# Reading a minibinder's interface with a LysR-type protein

The target, an HTH lysR-type domain-containing protein from Lactobacillaceae (possibly a single domain of it): MLDNYLLQELVTFAETGTLAAAADQLHVTQPTLTRGMQKLEAELGVTLFDRQPNRIQLTLTGQFAAKQAVQLIAANQQLTSQVRNFALTQQALTVGASLPGPLQLVQHLAIADHTLKIWPQLLTADQLTTALKQHKVSLLLSNQALTDHTITAEPIGTEDLSVNLSKFMYQANQVAVNFSELNDLSFIVLHEIGPWRAIVQQAIPTAKFFYQEQPEALSEIIQNSDFPYFTTNLSRFSTETLPADERRICLPISDASAHQPIYANYLTTASTRVRPLIKRLRQTWPKS

The starting design, an 86-residue minibinder: SEYSEAWKALLGARDERSAIEQTVRIVEISASPDKGPQIAELRKAGTLDELEAAGRRHLADDDDLEFKVEVLASVGRRKLARLRAQ

Backbone model:
Amino acid sequence: MLDNYLLQELVTFAETGTLAAAADQLHVTQPTLTRGMQKLEAELGVTLFDRQPNRIQLTLTGQFAAKQAVQLIAANQQLTSQVRNFALTQQALTVGASLPGPLQLVQHLAIADHTLKIWPQLLTADQLTTALKQHKVSLLLSNQALTDHTITAEPIGTEDLSVNLSKFMYQANQVAVNFSELNDLSFIVLHEIGPWRAIVQQAIPTAKFFYQEQPEALSEIIQNSDFPYFTTNLSRFSTETLPADERRICLPISDASAHQPIYANYLTTASTRVRPLIKRLRQTWPKS
Amino acid sequence: SEYSEAWKALLGARDERSAIEQTVRIVEISASPDKGPQIAELRKAGTLDELEAAGRRHLADDDDLEFKVEVLASVGRRKLARLRAQ
Repeated sequence: MLDNYLLQELVTFAETGTLAAAADQLHVTQPTLTRGMQKLEAELGVTLFDRQPNRIQLTLTGQFAAKQAVQLIAANQQLTSQVRNFALTQQALTVGASLPGPLQLVQHLAIADHTLKIWPQLLTADQLTTALKQHKVSLLLSNQALTDHTITAEPIGTEDLSVNLSKFMYQANQVAVNFSELNDLSFIVLHEIGPWRAIVQQAIPTAKFFYQEQPEALSEIIQNSDFPYFTTNLSRFSTETLPADERRICLPISDASAHQPIYANYLTTASTRVRPLIKRLRQTWPKS
Repeated sequence: SEYSEAWKALLGARDERSAIEQTVRIVEISASPDKGPQIAELRKAGTLDELEAAGRRHLADDDDLEFKVEVLASVGRRKLARLRAQ
């Protein structure tokens, strides 16, 4: 079996072109490198180096061996990463989401449960399957039920959209509103709200939306203006608590698209490991 | 970031001139490079009311920027009103 250091010596010589440069890069003496190269030739039973009085070069066989060695070294490095990533998924559950509400709920649970890890960025629709299959997350919360045959998706609750609007607006005398009653209004919205962005833009096409990139600026705009803004039944789990707002009333939105089923998506092989967390999520989930 | 610093400066503004300057700075950072002439017209405003009106006049073809001027002017007016009430 070939030693990895011999393969690394071959690749380093191929990259640097001289014994001196390769020895320097590897932090060994030239005699040590020469012995390693001779050992490699002996173990493979072929000539890899063309030795001339004033130079040493790879033969065509040596160039082929160096190319193969690069691939073998890369595969060895990938093995280490993949095994460590898998081991991490066995010791802790990493949870990701495509919507901010579900992510905030998991963050709330993680305060008391140090075995939960949070994938901090929202995952887009095209990232969901890959994040599970590459073991970046153990559990993925989304309004999408993934259909890949290696993935199980099960419903865990509903995220329900509400609007917070001035007590002096005519809608404030109602118990609920529909999206059509919000036409021509101007809203303050956090920039990253996942699928909710397309939902509200399609449902209220005549509305204007001011998308704010920073959460603390959003809070300041809300406190210093009368513009309506959206919340959900999961907003209570946000780490950024808004002060009591006596100027606005919170009204549920009645339209079907304002009520999104949320699915727990996971690799089917991980079912036993994620099931206790799914149970906790269902128990903690605000009832509609 | 330059955007974040402009927001902090707007929220800390103590007079109308400062609030206008920071509002225009935020709008300029958000605008495409070809809005230079329109941004120059916004800078001429002497009050936040004039700034909002200038936004309606000179940014009518860009609903998102026009609305941004409206929101920022509203925030500036409310902050300054609170400061005077102290």

The site on the target combined strand residues, notably S186 and K208 to Q212, a helix bearing A217, E220, I221 and N224, and loop residues including Q214, D226 and F227. The binder laid helix 5 across the nonpolar F210, I221 and F227, with helix 1 alongside. Throughout, positions up to 86 are the binder's, and all higher numbers are the target's.

Every structure and binding effect described here came from computation, not measurement. Each design was built on the running best and compared with it.

## Helix 1 and the ends of helix 5

When R to G at position 82 was introduced into the starting design, predicted binding held steady. Late in helix 5, R82 had hydrogen-bonded to the target's N224 and the backbone of Q223, but lay near the positive R247. Glycine made no lasting contact, so the loss of hydrogen bonds may have been balanced by relief from repulsion. The start remained the running best.

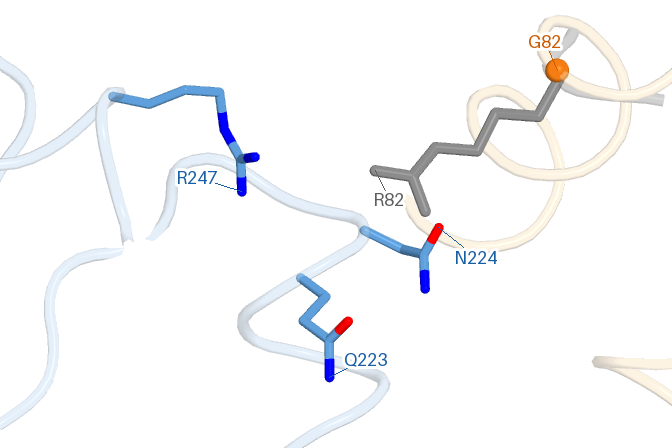
R to G at binder position 82, with the old side chain gray, the new residue orange, and target Q223, N224 and R247 blue. Each close-up shows one of several predicted models, with close polar atoms joined by dashes; a bond that most other predictions lack is treated as absent in the text.

Carrying W to M at position 7, the binder was predicted to be stronger than the running best. On helix 1, tryptophan had rested against the target's Q212, A217 and I221. Methionine kept only I221, while the binder's L11 gained A217 and V71 lost I188. A slimmer, flexible side chain perhaps let the helix settle more comfortably. This design became the running best.

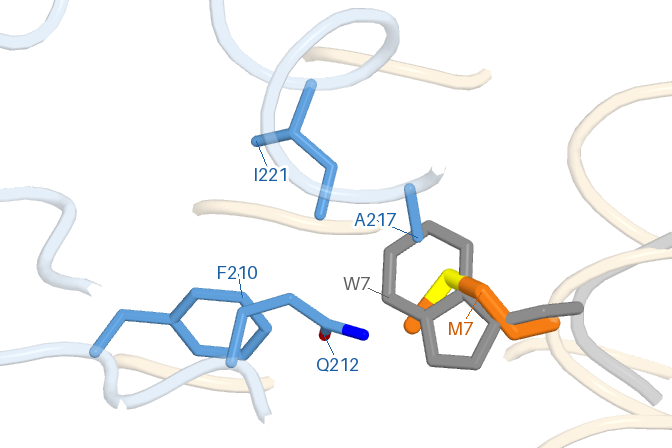
W to M at position 7, beside target F210, Q212, A217 and I221.

R to P at position 78 was a predicted setback. Arginine had leaned on the target's N224 and formed a salt bridge with D226, despite the nearby R247. Proline only grazed N224, and the binder's K79 lost its contact there. Proline also lacks the backbone NH that stabilizes a helix, so both charge and shape may have mattered. R78 stayed.

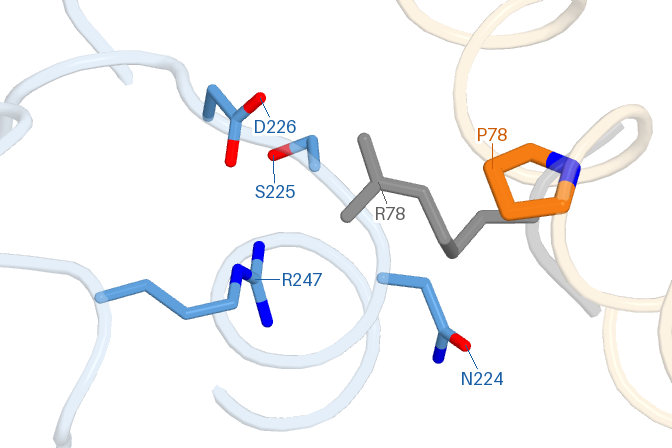
R to P at position 78, beside target N224, S225, D226 and R247.

When F to Y at position 67 was introduced, computed binding was about the same. Early in helix 5, phenylalanine had lain against the target's S186, F187, K208, F209, F210 and F227. Tyrosine kept nearly all of this and hydrogen-bonded to the backbones of S186 and F187. Those bonds may only have repaid the cost of removing water from the hydroxyl. The change was not kept.

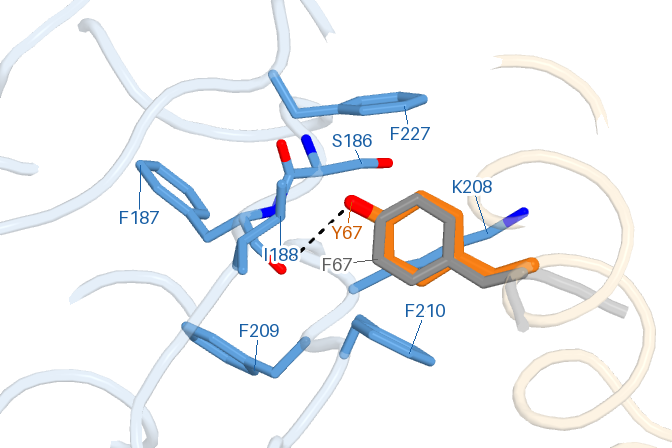
F to Y at position 67, among target S186, F187, K208, F209, F210 and F227.

With S to Y at position 4, the binder was modelled as no different in strength from the running best. Serine on helix 1 had hydrogen-bonded to the target's Q214, whereas tyrosine lay against Q214 and bonded to E216. Exchanging one polar partner for another plausibly gained little, and serine was retained.

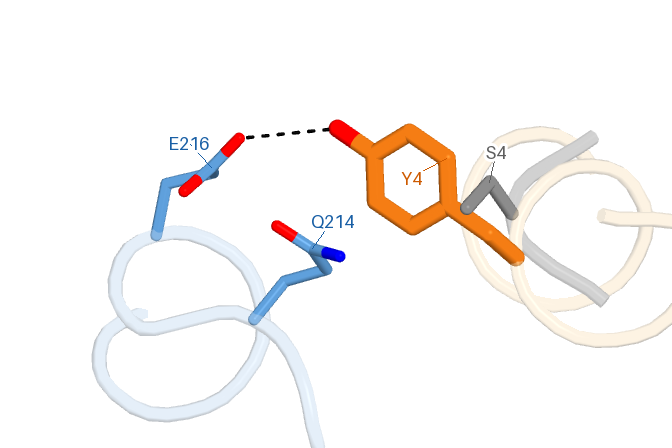
S to Y at position 4, beside target Q214 and E216.

R to K at position 82 was a predicted improvement. Lysine gave up the bond to the target's Q223 backbone but kept the one to N224, and no longer placed its charge close to R247. This fitted the glycine result: lysine seemingly shed the repulsion without abandoning the interface. Farther away, the binder's Y3 met E213, D64 bonded to the F209 backbone, and E66 formed a salt bridge with K208, any of which could have contributed. K82 joined M7 in the running best.

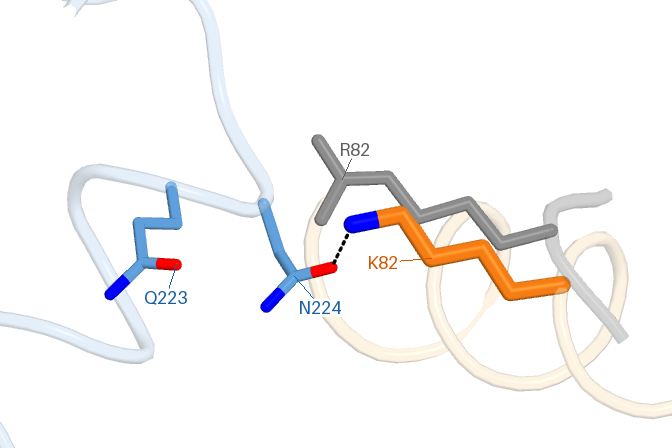
R to K at position 82, beside target Q223 and N224.

## The polar rim

When Y to Q at position 3 and L to I at position 11 were introduced together, predicted binding declined. On helix 1, Y3 had hydrogen-bonded to the target's Q212 and rested on E213, while glutamine merely brushed Q212. Isoleucine kept leucine's contact with E220 but lost A217. The bonds made by the binder's D64 and E66 also disappeared. Helix 1 apparently fitted less closely, though neither change could be blamed alone, and both were dropped.

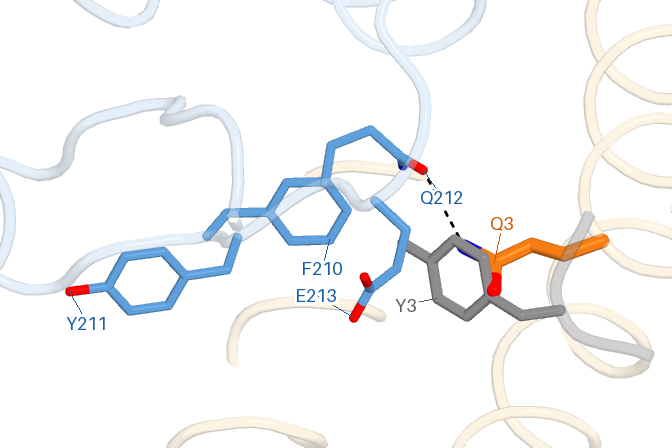
Y to Q at position 3, beside target F210, Y211, Q212 and E213.

Carrying K to D at position 82, the binder was expected to be weaker than the running best. Aspartate scarcely reached the target's N224, and lysine's hydrogen bond was gone. Its negative charge found no salt bridge with R247 in return, possibly because the side chain was too short. K82 stayed.

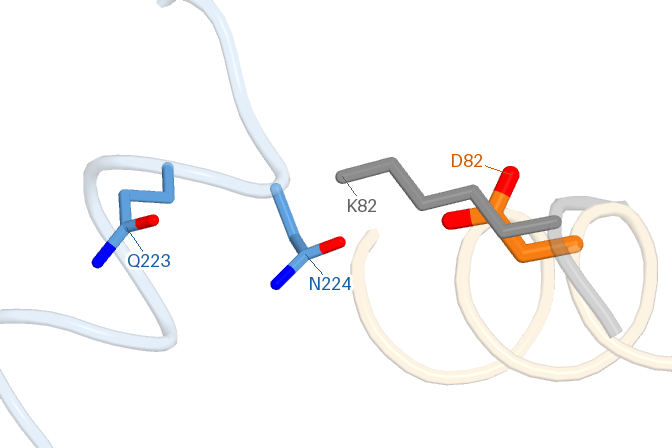
K to D at position 82, beside target Q223 and N224.

D to L at position 64, paired with K to I at position 79, was computed to be a setback. Both put hydrocarbon in place of charge on helix 5. Leucine lost aspartate's hydrogen bond to the target's F209 backbone and found no stable partner. Isoleucine still touched N224 but could not replace lysine's salt bridge with E220. Either loss, or that of the bridge between the binder's E66 and K208, could explain the result. Neither change was kept.

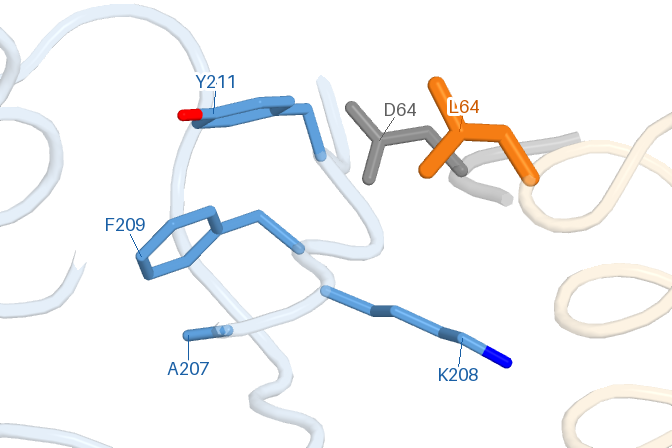
D to L at position 64, beside target A207, K208, F209 and Y211.

## The face over F210 and its surroundings

When S to N at position 4 and F to V at position 67 were introduced, predicted binding improved greatly. Asparagine settled against the target's Q214, which serine by then hardly touched. Valine kept only K208 and F210 from phenylalanine's broad footprint, but the binder's E70 now hydrogen-bonded to S186 and S74 reached F227. Removing the ring may have let helix 5 seat differently, even though D64 lost its backbone bond. Neither change was tried alone, so the credit belonged to the pair, and both entered the running best.

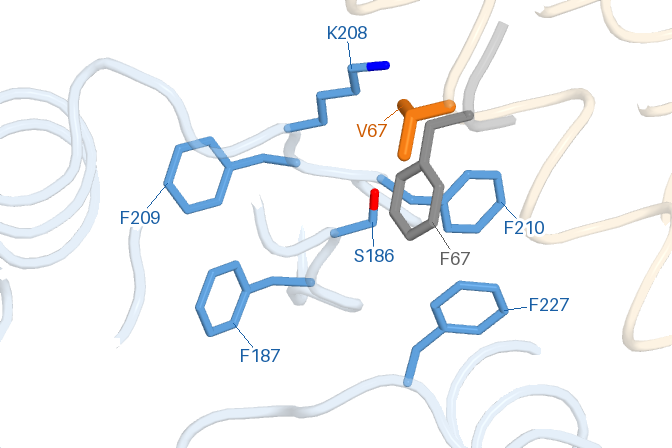
F to V at position 67, among target S186, F187, K208, F209, F210 and F227.

Carrying L to D at position 72 and K to Q at position 82, the binder was predicted to be far weaker. L72 had rested on the target's F210, and K82 had bonded to N224. The new design could not be placed reliably on the target, leaving no contacts to interpret. A charge beside the F210 ring was a plausible cause, but glutamine's share was unknown. Both changes were discarded.

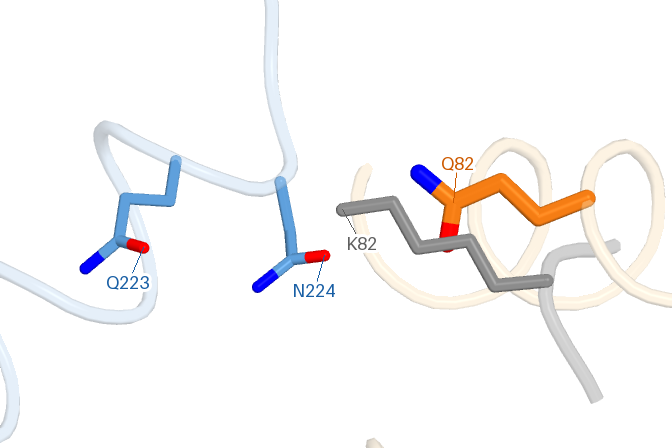
K to Q at position 82, with target Q223 and N224.

V to I at position 71 with V to F at position 75 was, by prediction, a wash. In the middle of helix 5, isoleucine added the target's I188 to valine's F210 and F227, and phenylalanine added E220 and N224 to I221. The binder's K79 meanwhile lost N224, so the extra bulk may partly have displaced existing packing. Both valines stayed.

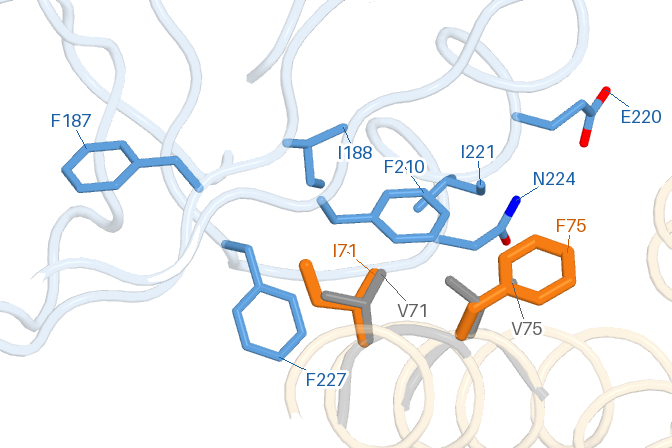
V to I at position 71 and V to F at position 75, among target I188, F210, E220, I221, N224 and F227.

When P to R at position 37 and D to P at position 63 were introduced, modelled binding held steady. Position 37, on helix 3, had no persistent target contact with either residue. P63 touched the target's K208 as aspartate had, and the binder's E70 gained a salt bridge to K208. Proline is generally better tolerated near the start of a helix, which may explain the contrast with position 78. The running best was unchanged.

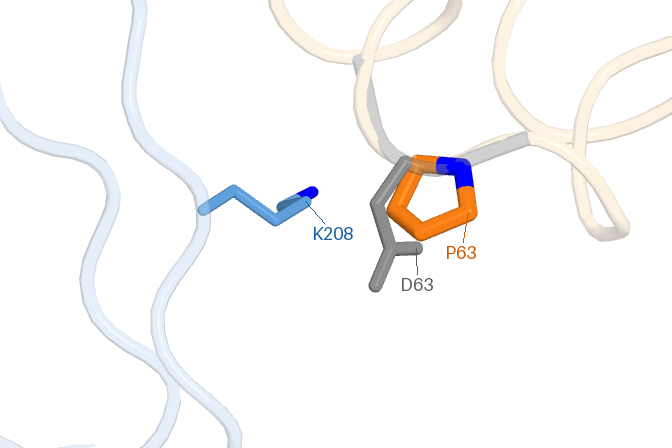
D to P at position 63, beside target K208.

With V to F at position 71, the binder was predicted to be much weaker than the running best. The ring kept the target's F210 and F227 and added I188 and I221. Elsewhere, however, the binder's Y3 lost its bond to Q212, L11 left A217, and E70 lost its bond to S186. Since isoleucine had been tolerated in a paired design, the larger, rigid ring probably wedged the surfaces out of alignment. V71 stayed.

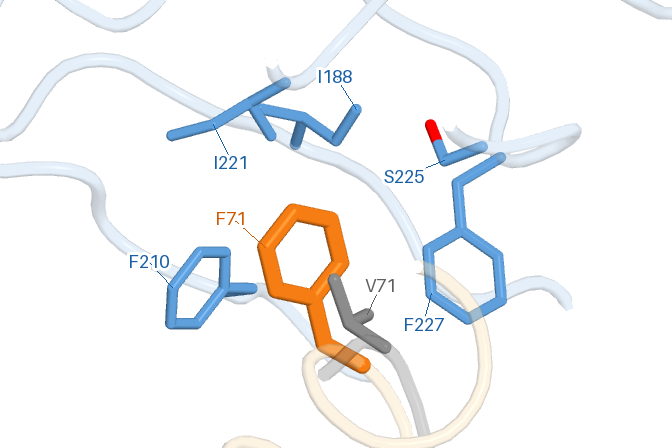
V to F at position 71, among target I188, F210, I221, S225 and F227.

E to S at position 66 together with V to N at position 75 was a predicted setback. Serine replaced the salt bridge to the target's K208 with a hydrogen bond. Asparagine still met I221, but set a polar amide against a nonpolar side chain. The binder's M7 also shifted from I221 to Q212, and K79 lost N224. Either change could have been costly, and neither was carried forward.

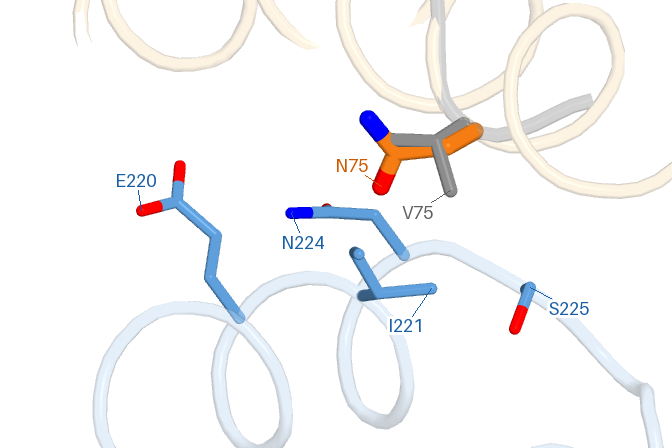
V to N at position 75, beside target E220, I221, N224 and S225.

## The whole interface

The best design overall carried N4, M7, V67 and K82, and was predicted to bind far better than the start, with a confidently modelled interface.

Its sequence: SEYNEAMKALLGARDERSAIEQTVRIVEISASPDKGPQIAELRKAGTLDELEAAGRRHLADDDDLEVKVEVLASVGRRKLAKLRAQ

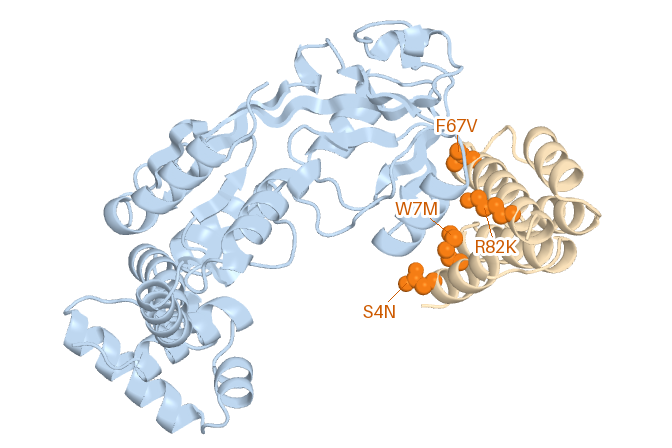
The final complex, with the target pale blue, the binder pale orange, and side chains that differ from the start as orange spheres.

For this target, the predictions favored a nonpolar center of modest side chains. V67, V71 and L72 covered the target's F210, V71 and S74 met F227, M7 and V75 met I221, and L11 lay against A217 and E220. The evidence for V67 came only in company with N4, which rested on Q214.

Around that center they favored matched polar partners: an acidic E66 for the target's K208, basic R78 and K79 for D226 and E220, and hydrogen bonds from Y3 to Q212, E70 to S186 and K82 to N224.

They disfavored phenylalanine at 71, proline at 78 and aspartate at 82. Paired changes also cautioned, less directly, against polar residues at 72 or 75 and against removing the rim's charges. Extra contact was no guarantee of stronger predicted binding, and the favored side chains appeared to be those that let both binder helices stay seated.